User: The target is a bacterial SH3b domain-containing protein.

Target sequence: MKRYLYIPLVFLMFSSAMRAEKIPLPRFVSLRPDEVNARVGPGPNYPVEWVYLKTGLPVEVTAEFDTWRKIRDSENAESWVHQSMICSKRHAIVQGGETILFGEMDINSRPLVRLQQGVVVELLKCRDEWCQIRIYDFKGWIPRKYLWGLYPHENIG

Starting binder: MADWHVIPPGERIRIPPDDGDPEERRAKWREAALDAAIELAEKYDLRLVDISPDPDGFLIRLRPRD

This is the structural model for those sequences.
Amino acid sequence: MKRYLYIPLVFLMFSSAMRAEKIPLPRFVSLRPDEVNARVGPGPNYPVEWVYLKTGLPVEVTAEFDTWRKIRDSENAESWVHQSMICSKRHAIVQGGETILFGEMDINSRPLVRLQQGVVVELLKCRDEWCQIRIYDFKGWIPRKYLWGLYPHENIG
Amino acid sequence: MADWHVIPPGERIRIPPDDGDPEERRAKWREAALDAAIELAEKYDLRLVDISPDPDGFLIRLRPRD
């Protein structure tokens, strides 16, 4: 009974590779539930300052403390939320007034829908100066400059 | 013909805690969003022919006047 036992070493190496990588700050995330208590400080004993009402609202995480995240919204308000209130799915807000969602990455392509300022959209892909977004049953392309909720030159999707 | 527009739901992204009756608040915001859709139609000299409310906003269709 002299058989090699090498499976445990491979299993240990595989387990180590499952560790999550740190995601740097600042970063954009989305609010997950349809109501989020945002507090003046990082803990459940701090008073609620705001209640956020928009599922999928993009916010920037600017600081962390324990299980709490400091967020900045599109109006530049800052407050603290529990980490369970955010997710990595990406959204953006239309800024700079009315804009157009195009069928292709070309301002001369077919216009699909007009988006008013303040509309929240799902980000599917961002490359160069364009993002592909979804809203209602529309999927198309918009110049990244009309979106709040992503960094310059950030690739998404 | 493909003059679809999306407007925001008329609600603020955040409110103070304990800001009154939620259903009364939502009704007021829905009314404000409808008013915004009518104003948009008047601004472009178009007629509002369809409106579909949804958590992401209002999807509206504006068409030329006959």
């Amino acid at each position: 009974m002299k058989r090699y036992l090498y499976i445990p070493l491979v299993f240990l190496m595989f387990s180590s590779a499952m560790r999550a990588e740190k995601i740097p700050l600042p970063r954009f995330v989305s609010l997950r539930p349809d109501e989020v208590n945002a507090r003046v400080g990082p803990g459940p004993n701090y008073p609620v300052e705001w209640v956020y009402l928009k599922t999928g609202l993009p916010v920037e995480v600017t600081a962390e403390f324990d299980t709490w995240r400091k967020i900045r919204d599109s109006e530049n308000a800052e407050s603290w939320v529990h980490q369970s209130m955010i997710c990595s799915k990406r959204h953006a807000i239309v800024q700079g007034g009315e804009t157009i969602l195009f069928g292709e990455m070309d301002i001369n392509s077919r216009p699909l829908v007009r988006l008013q300022q303040g509309v929240v959209v799902e980000l599917l892909k961002c490359r160069d100066e364009w993002c592909q977004i979804r809203i209602y049953d529309f999927k198309g392309w918009i110049p990244r400059k009309y979106l709040w909720g992503l960094y310059p030159h950030e690739n998404i999707g | 013909m493909a003059d679809w527009h999306v407007i925001p739901p008329g609600e603020r992204i955040r409110i103070p805690p304990d800001d009154g009756d939620p259903e009364e608040r939502r009704a007021k915001w829905r009314e404000a969003a409808l008013d915004a859709a009518i104003e948009l139609a008047e601004k472009y000299d178009l007629r509002l022919v369809d409106i579909s409310p949804d958590p992401d906003g209002f999807l509206i269709r504006l068409r030329p006047r006959d």

Model: Every structure and effect here comes from comparing computed models of the complex, not from measurement.

User: What do H5N, P16D and Y44H do together?

Model: Predicted binding is greatly reduced. The binder's His5, Pro16 and Tyr44 originally meet the target's Arg114, Trp50 and Glu98, respectively. The variant cannot be placed reliably, so its contacts offer no explanation.

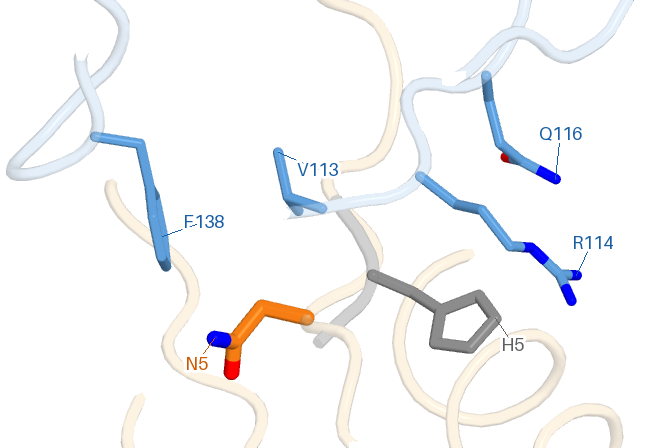
H5N near the target's Val113, Arg114 and Phe138, with the old side chain gray, the new orange and target residues blue. In every panel, a dashed line is a polar contact in that particular model; only those that persist from model to model count as bonds in the text.

User: And S52A?

Model: It is predicted to be harmful. The binder's Ser52 only grazes the target's Tyr136, and alanine makes no lasting contact. So faint an interaction hardly explains the loss.

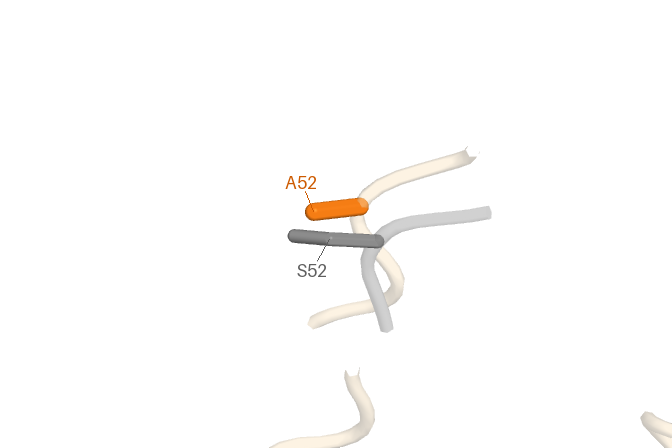
S52A, with no target residue close enough to draw.

User: What about I13F with P55N?

Model: Predicted binding is improved, making this the current lead. The binder's Phe13 keeps isoleucine's backbone hydrogen bond to the target's Leu53 and its contacts with Leu57, Asp73 and Glu75, while adding Tyr52. The binder's Asn55 loses proline's backbone bond to the target's Lys54. An aromatic ring may fill the site better, though neither substitution is isolated.

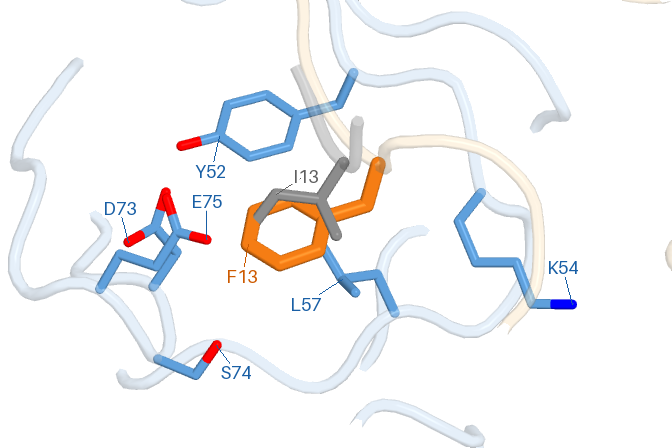
I13F among the target's Tyr52, Leu57, Asp73 and Glu75.

User: L40M and L59R?

Model: The pair is predicted to be very harmful. The binder's Met40 leans more firmly on the target's Gln116. Its Arg59 gains a salt bridge to the target's Asp137 and still meets Tyr136, but loses leucine's contact with Phe138. Charge may be a poor replacement for hydrophobic contact here.

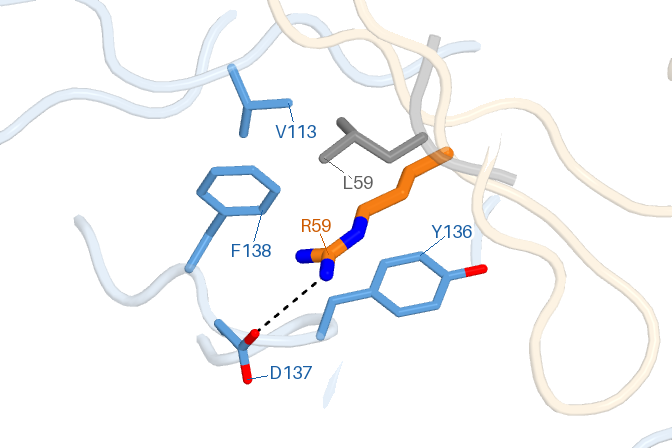
L59R beside the target's Tyr136, Asp137 and Phe138.

User: How do I15Y and S52E fare?

Model: They reduce predicted binding. Like isoleucine, the binder's Tyr15 bonds to the backbone of the target's Val51 and touches Leu53, while its Glu52 just brushes the target's Tyr136. Contacts fade around the binder's first strand, with no clear cause.

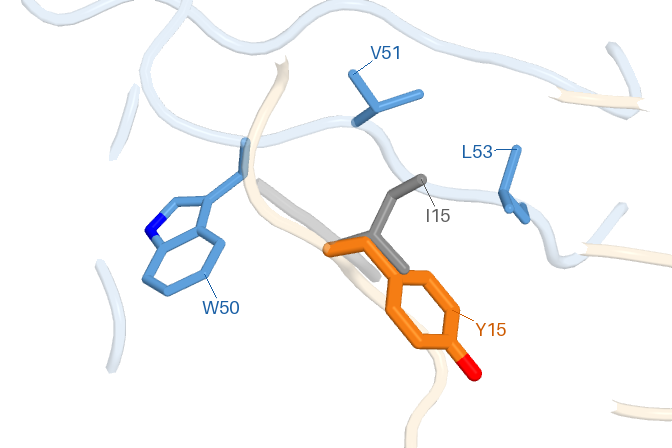
I15Y near the target's Trp50, Val51 and Leu53.

User: What about H5A, G57Q and F58L?

Model: These are predicted to be helpful and join the current lead. Glycine has no side chain, whereas the binder's Gln57 reaches the target's Lys54 and Val119 and hydrogen-bonds to Val120's backbone. Its own backbone bonds to the target's Tyr136, a bond that binder position 58 loses. The binder's Ala5 gives up the target's Val113 and Phe138 but stays beside Arg114. Glutamine plausibly contributes, but the pose shifts and credit cannot be divided.

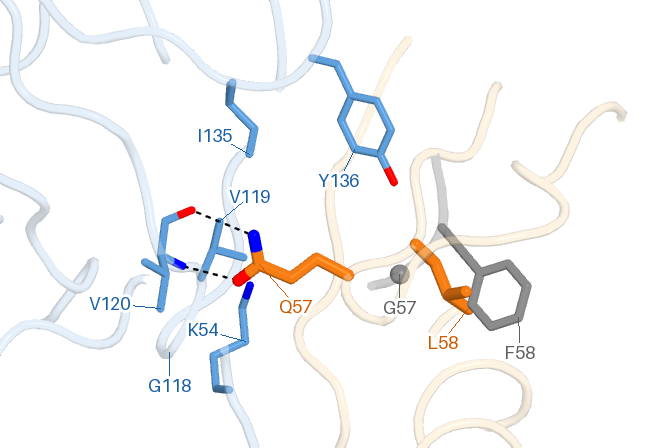
G57Q and F58L near the target's Lys54, Val119, Val120 and Tyr136.

User: I7H, R12Y and P16F?

Model: Predicted binding is reduced. The binder's His7 holds the target's Gln116 more loosely, and its Phe16 stays against Trp50. Replacing the binder's Arg12 trades a salt bridge with the target's Glu75 for contact with Lys54. The binder's Glu11 also approaches that glutamate, so charge repulsion may contribute.

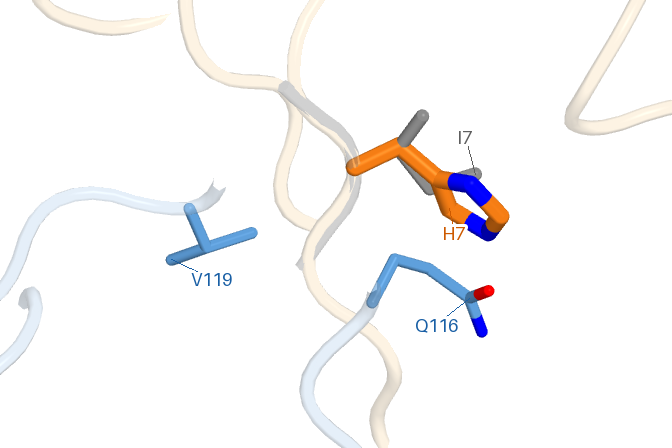
I7H beside the target's Gln116 and Val119.

User: What does D56N do?

Model: It improves predicted binding and enters the current lead. The binder's Asp56 forms a salt bridge with the target's Lys54; asparagine instead hydrogen-bonds to the backbone of Leu53. Its amide can donate a hydrogen bond, which aspartate cannot. The pose also shifts, pairing the binder's Asp3 backbone with the target's Arg114, so the benefit may be partly indirect.

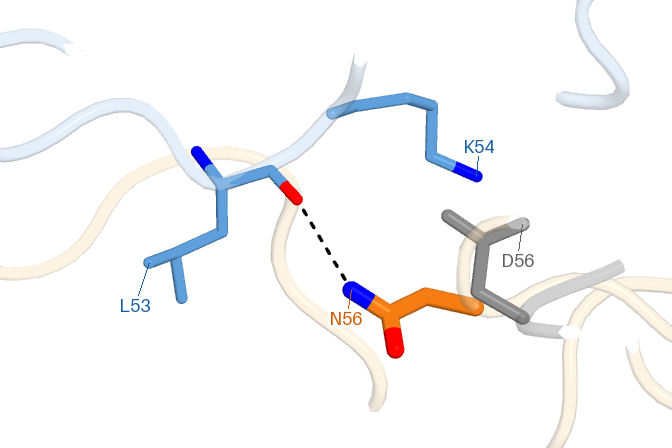
D56N next to the target's Leu53 and Lys54.

User: And I7V, P8F and S52E?

Model: This step is predicted to be harmful. The binder's Ile7 lies against the target's Gly118 and Val119, but Val7 takes over the backbone pairing with Arg114 and Gln116 from binder residues 3 and 5, suggesting a slipped strand. The binder's Phe8 gains contact with the target's Gln116, and its Glu52 with Tyr136, without compensating.

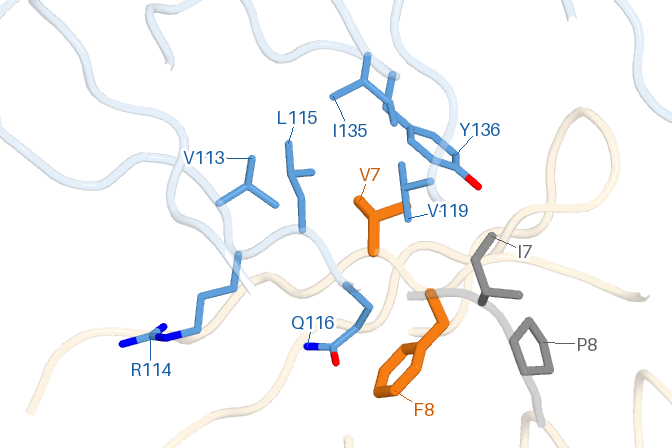
I7V and P8F near the target's Arg114, Gln116 and Val119, with the old binder overlaid on the new pose.

User: F13M, Q57P and L58M?

Model: Predicted binding is reduced. The binder's Met13 keeps phenylalanine's partners, but its Pro57 loses glutamine's hydrogen bonds to the target's Lys54 and Val120, settling against Ile135 and Tyr136. The binder's Met58 loses a backbone bond to that tyrosine. These missing polar links may matter.

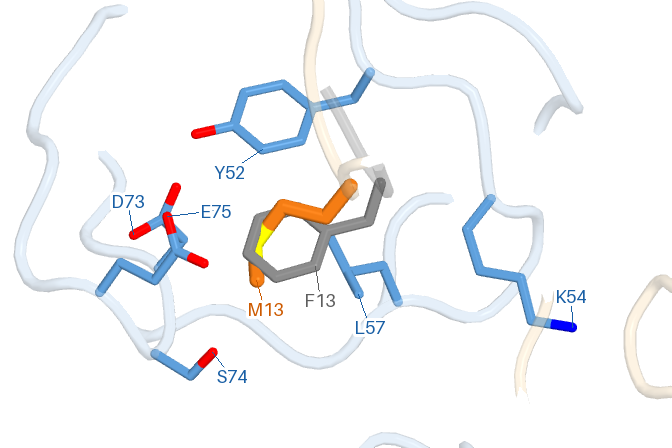
F13M among the target's Tyr52, Leu57, Asp73 and Glu75.

User: What about A5I with I15V?

Model: Together they sharply reduce predicted binding. The binder's Ala5 pairs with the backbones of the target's Arg114 and Gln116; isoleucine keeps only the former and moves from Val119 to Val113. The binder's Val15 retains its partners. This step cannot separate their effects.

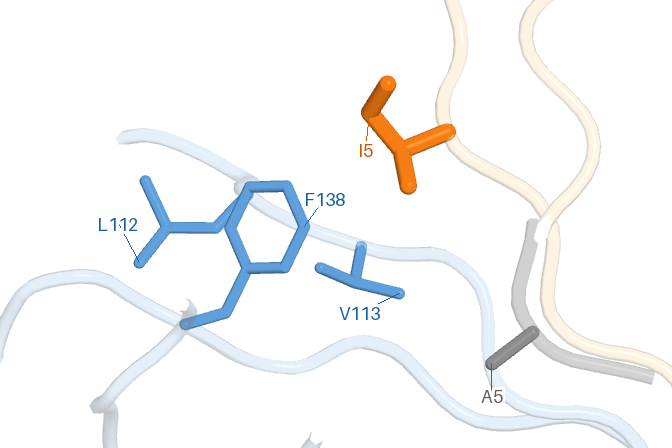
A5I near the target's Val113 and Phe138, with the old binder overlaid on the new pose.

User: P8F alone?

Model: It is predicted to be very harmful. The binder's Pro8 has no stable contact, and phenylalanine reaches the target's Gln116, yet binder residues 3 and 5 lose backbone bonds to the target's Arg114 and Gln116. Proline's rigidity may help position the preceding strand.

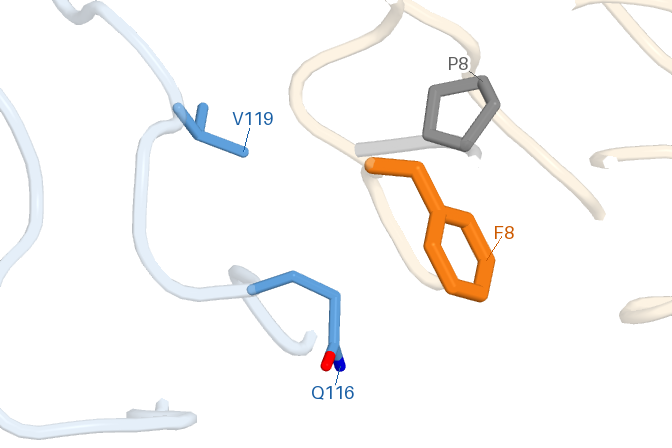
P8F near the target's Gln116 and Val119, with the old binder overlaid on the new pose.

User: And I15V alone?

Model: Predicted binding is greatly reduced. The binder's Val15 still meets the target's Val51 and Leu53, but the binder's first strand loses backbone bonds. Local contacts do not explain this. Since tyrosine also appears in a poorer variant, isoleucine's particular shape may matter.

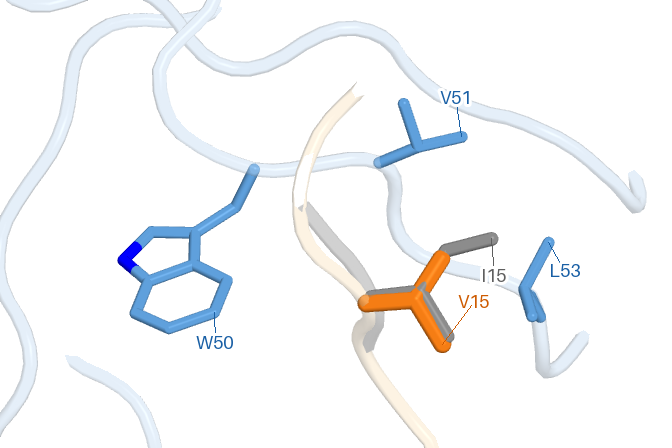
I15V beside the target's Trp50, Val51 and Leu53.

User: M1F and P16H?

Model: They are predicted to be strongly harmful. The binder's Phe1 skims the target's Pro111 and Arg114, where methionine has no lasting contact, and its His16 remains against Trp50. The binder's Ala2 replaces Asp3 in bonding to the target's Arg114. Which substitution is responsible is unclear.

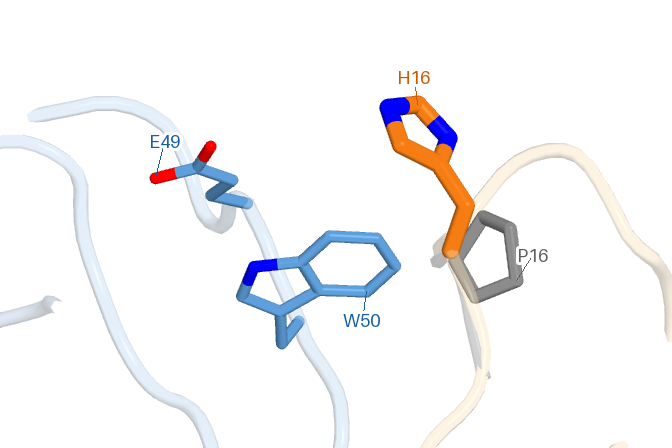
P16H near the target's Glu49 and Trp50.

User: What does A5I do by itself?

Model: It greatly reduces predicted binding. The binder's Ile5 touches the target's Arg114 but loses both of alanine's backbone bonds and its Val119 contact. A bulky, branched side chain probably fits this strand alignment poorly.

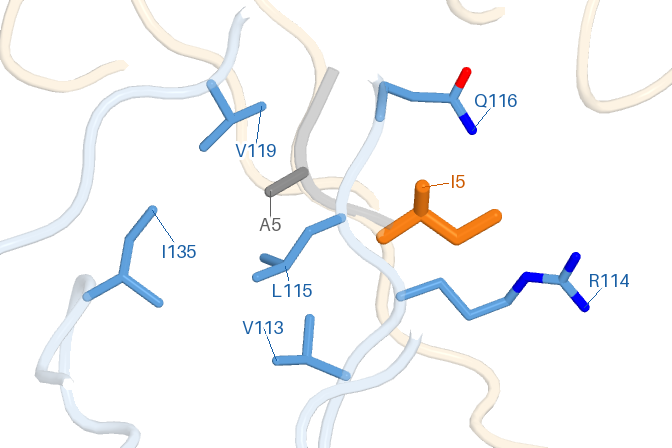
A5I near the target's Arg114, Gln116 and Val119.

User: I15V, S52E and D54T?

Model: Predicted binding is much reduced. All three binder positions keep their partners: the target's Val51 and Leu53 for residue 15, and Tyr136 for the others. The binder's first strand loses backbone bonds, as with I15V alone, which could account for the drop.

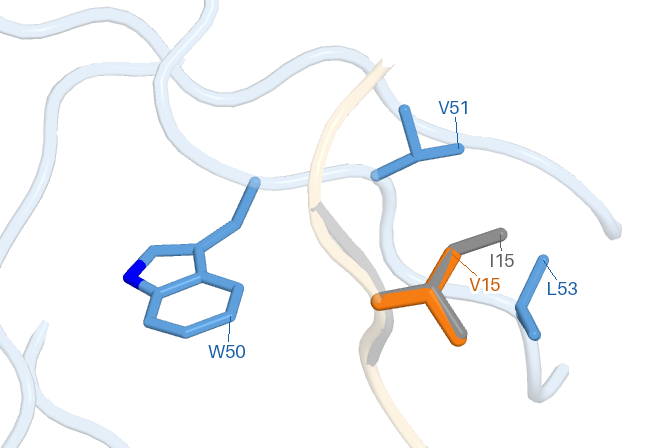
I15V against the target's Trp50, Val51 and Leu53.

User: P16D on its own?

Model: It is predicted to be very harmful. The binder's Pro16 rests on the target's Trp50, whereas aspartate only grazes it and Glu49. Charge probably suits this spot poorly, but phenylalanine and histidine also appear in poorer variants, so proline's ring and rigidity may be what counts.

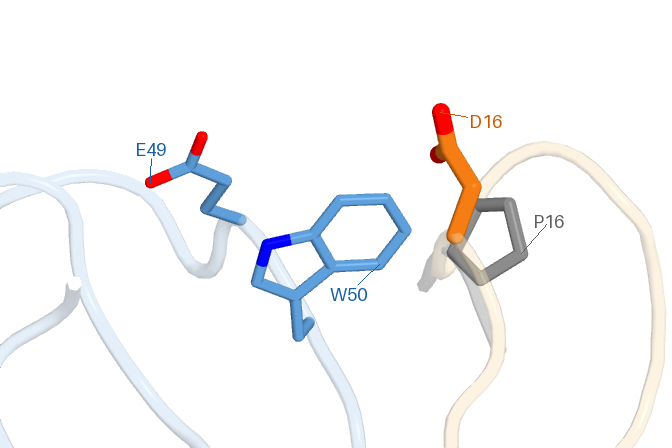
P16D beside the target's Glu49 and Trp50.

User: And I7V with S52E?

Model: Predicted binding is greatly reduced. The binder's Val7 touches the target's Gln116 but loses isoleucine's backbone bond to it and the contacts with Gly118 and Val119. Its Glu52 adds contact with the target's Tyr136. The same pair does less harm alongside P8F, so these effects do not simply add.

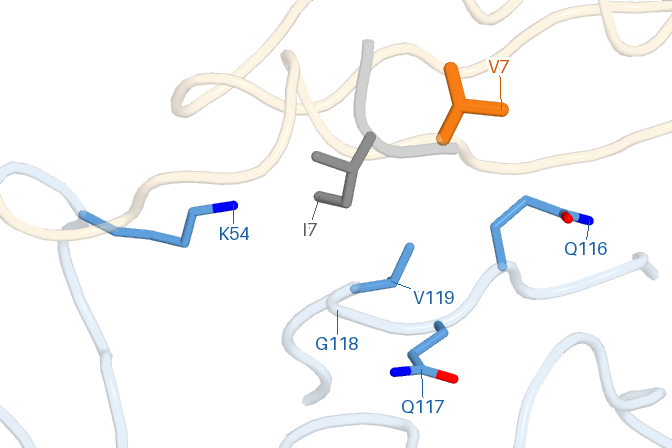
I7V near the target's Gln116, Gly118 and Val119.

User: Which design is best overall, and what does this target want?

Model: The best carries H5A, I13F, P55N, D56N, G57Q and F58L. Its predicted binding is greatly improved over the start, with a confidently modelled interface.

Best design: MADWAVIPPGERFRIPPDDGDPEERRAKWREAALDAAIELAEKYDLRLVDISPDNNQLLIRLRPRD

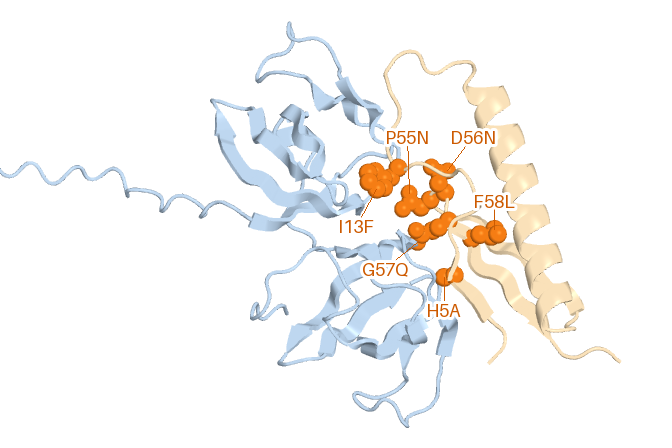
The whole final complex, with the target pale blue, the binder pale orange and changed side chains as orange spheres.

The predictions favor three contact regions. First, the binder's opening strand pairs with the target's Arg114 and Gln116, best with small Ala5, followed by Ile7 and rigid Pro8.

Second, a binder loop follows the target's Trp50 to Leu53. The favored set is aromatic Phe13, Ile15 and Pro16, with positively charged Arg14, never varied, bridging to the target's Asp73 and Glu75.

Third, the binder's neutral amides Asn56 and Gln57 hydrogen-bond to the target's Leu53, Lys54 and Val120, while its hydrophobic Leu59 covers the target's Tyr136 and Phe138. Serine remains preferred at binder position 52.

The models argue against isoleucine at binder position 5, valine at 15, and replacing Pro8 or Pro16. Evidence against Arg59 and Glu52 comes only from combinations. An added contact or salt bridge is no sure gain, especially when backbone pairing is lost.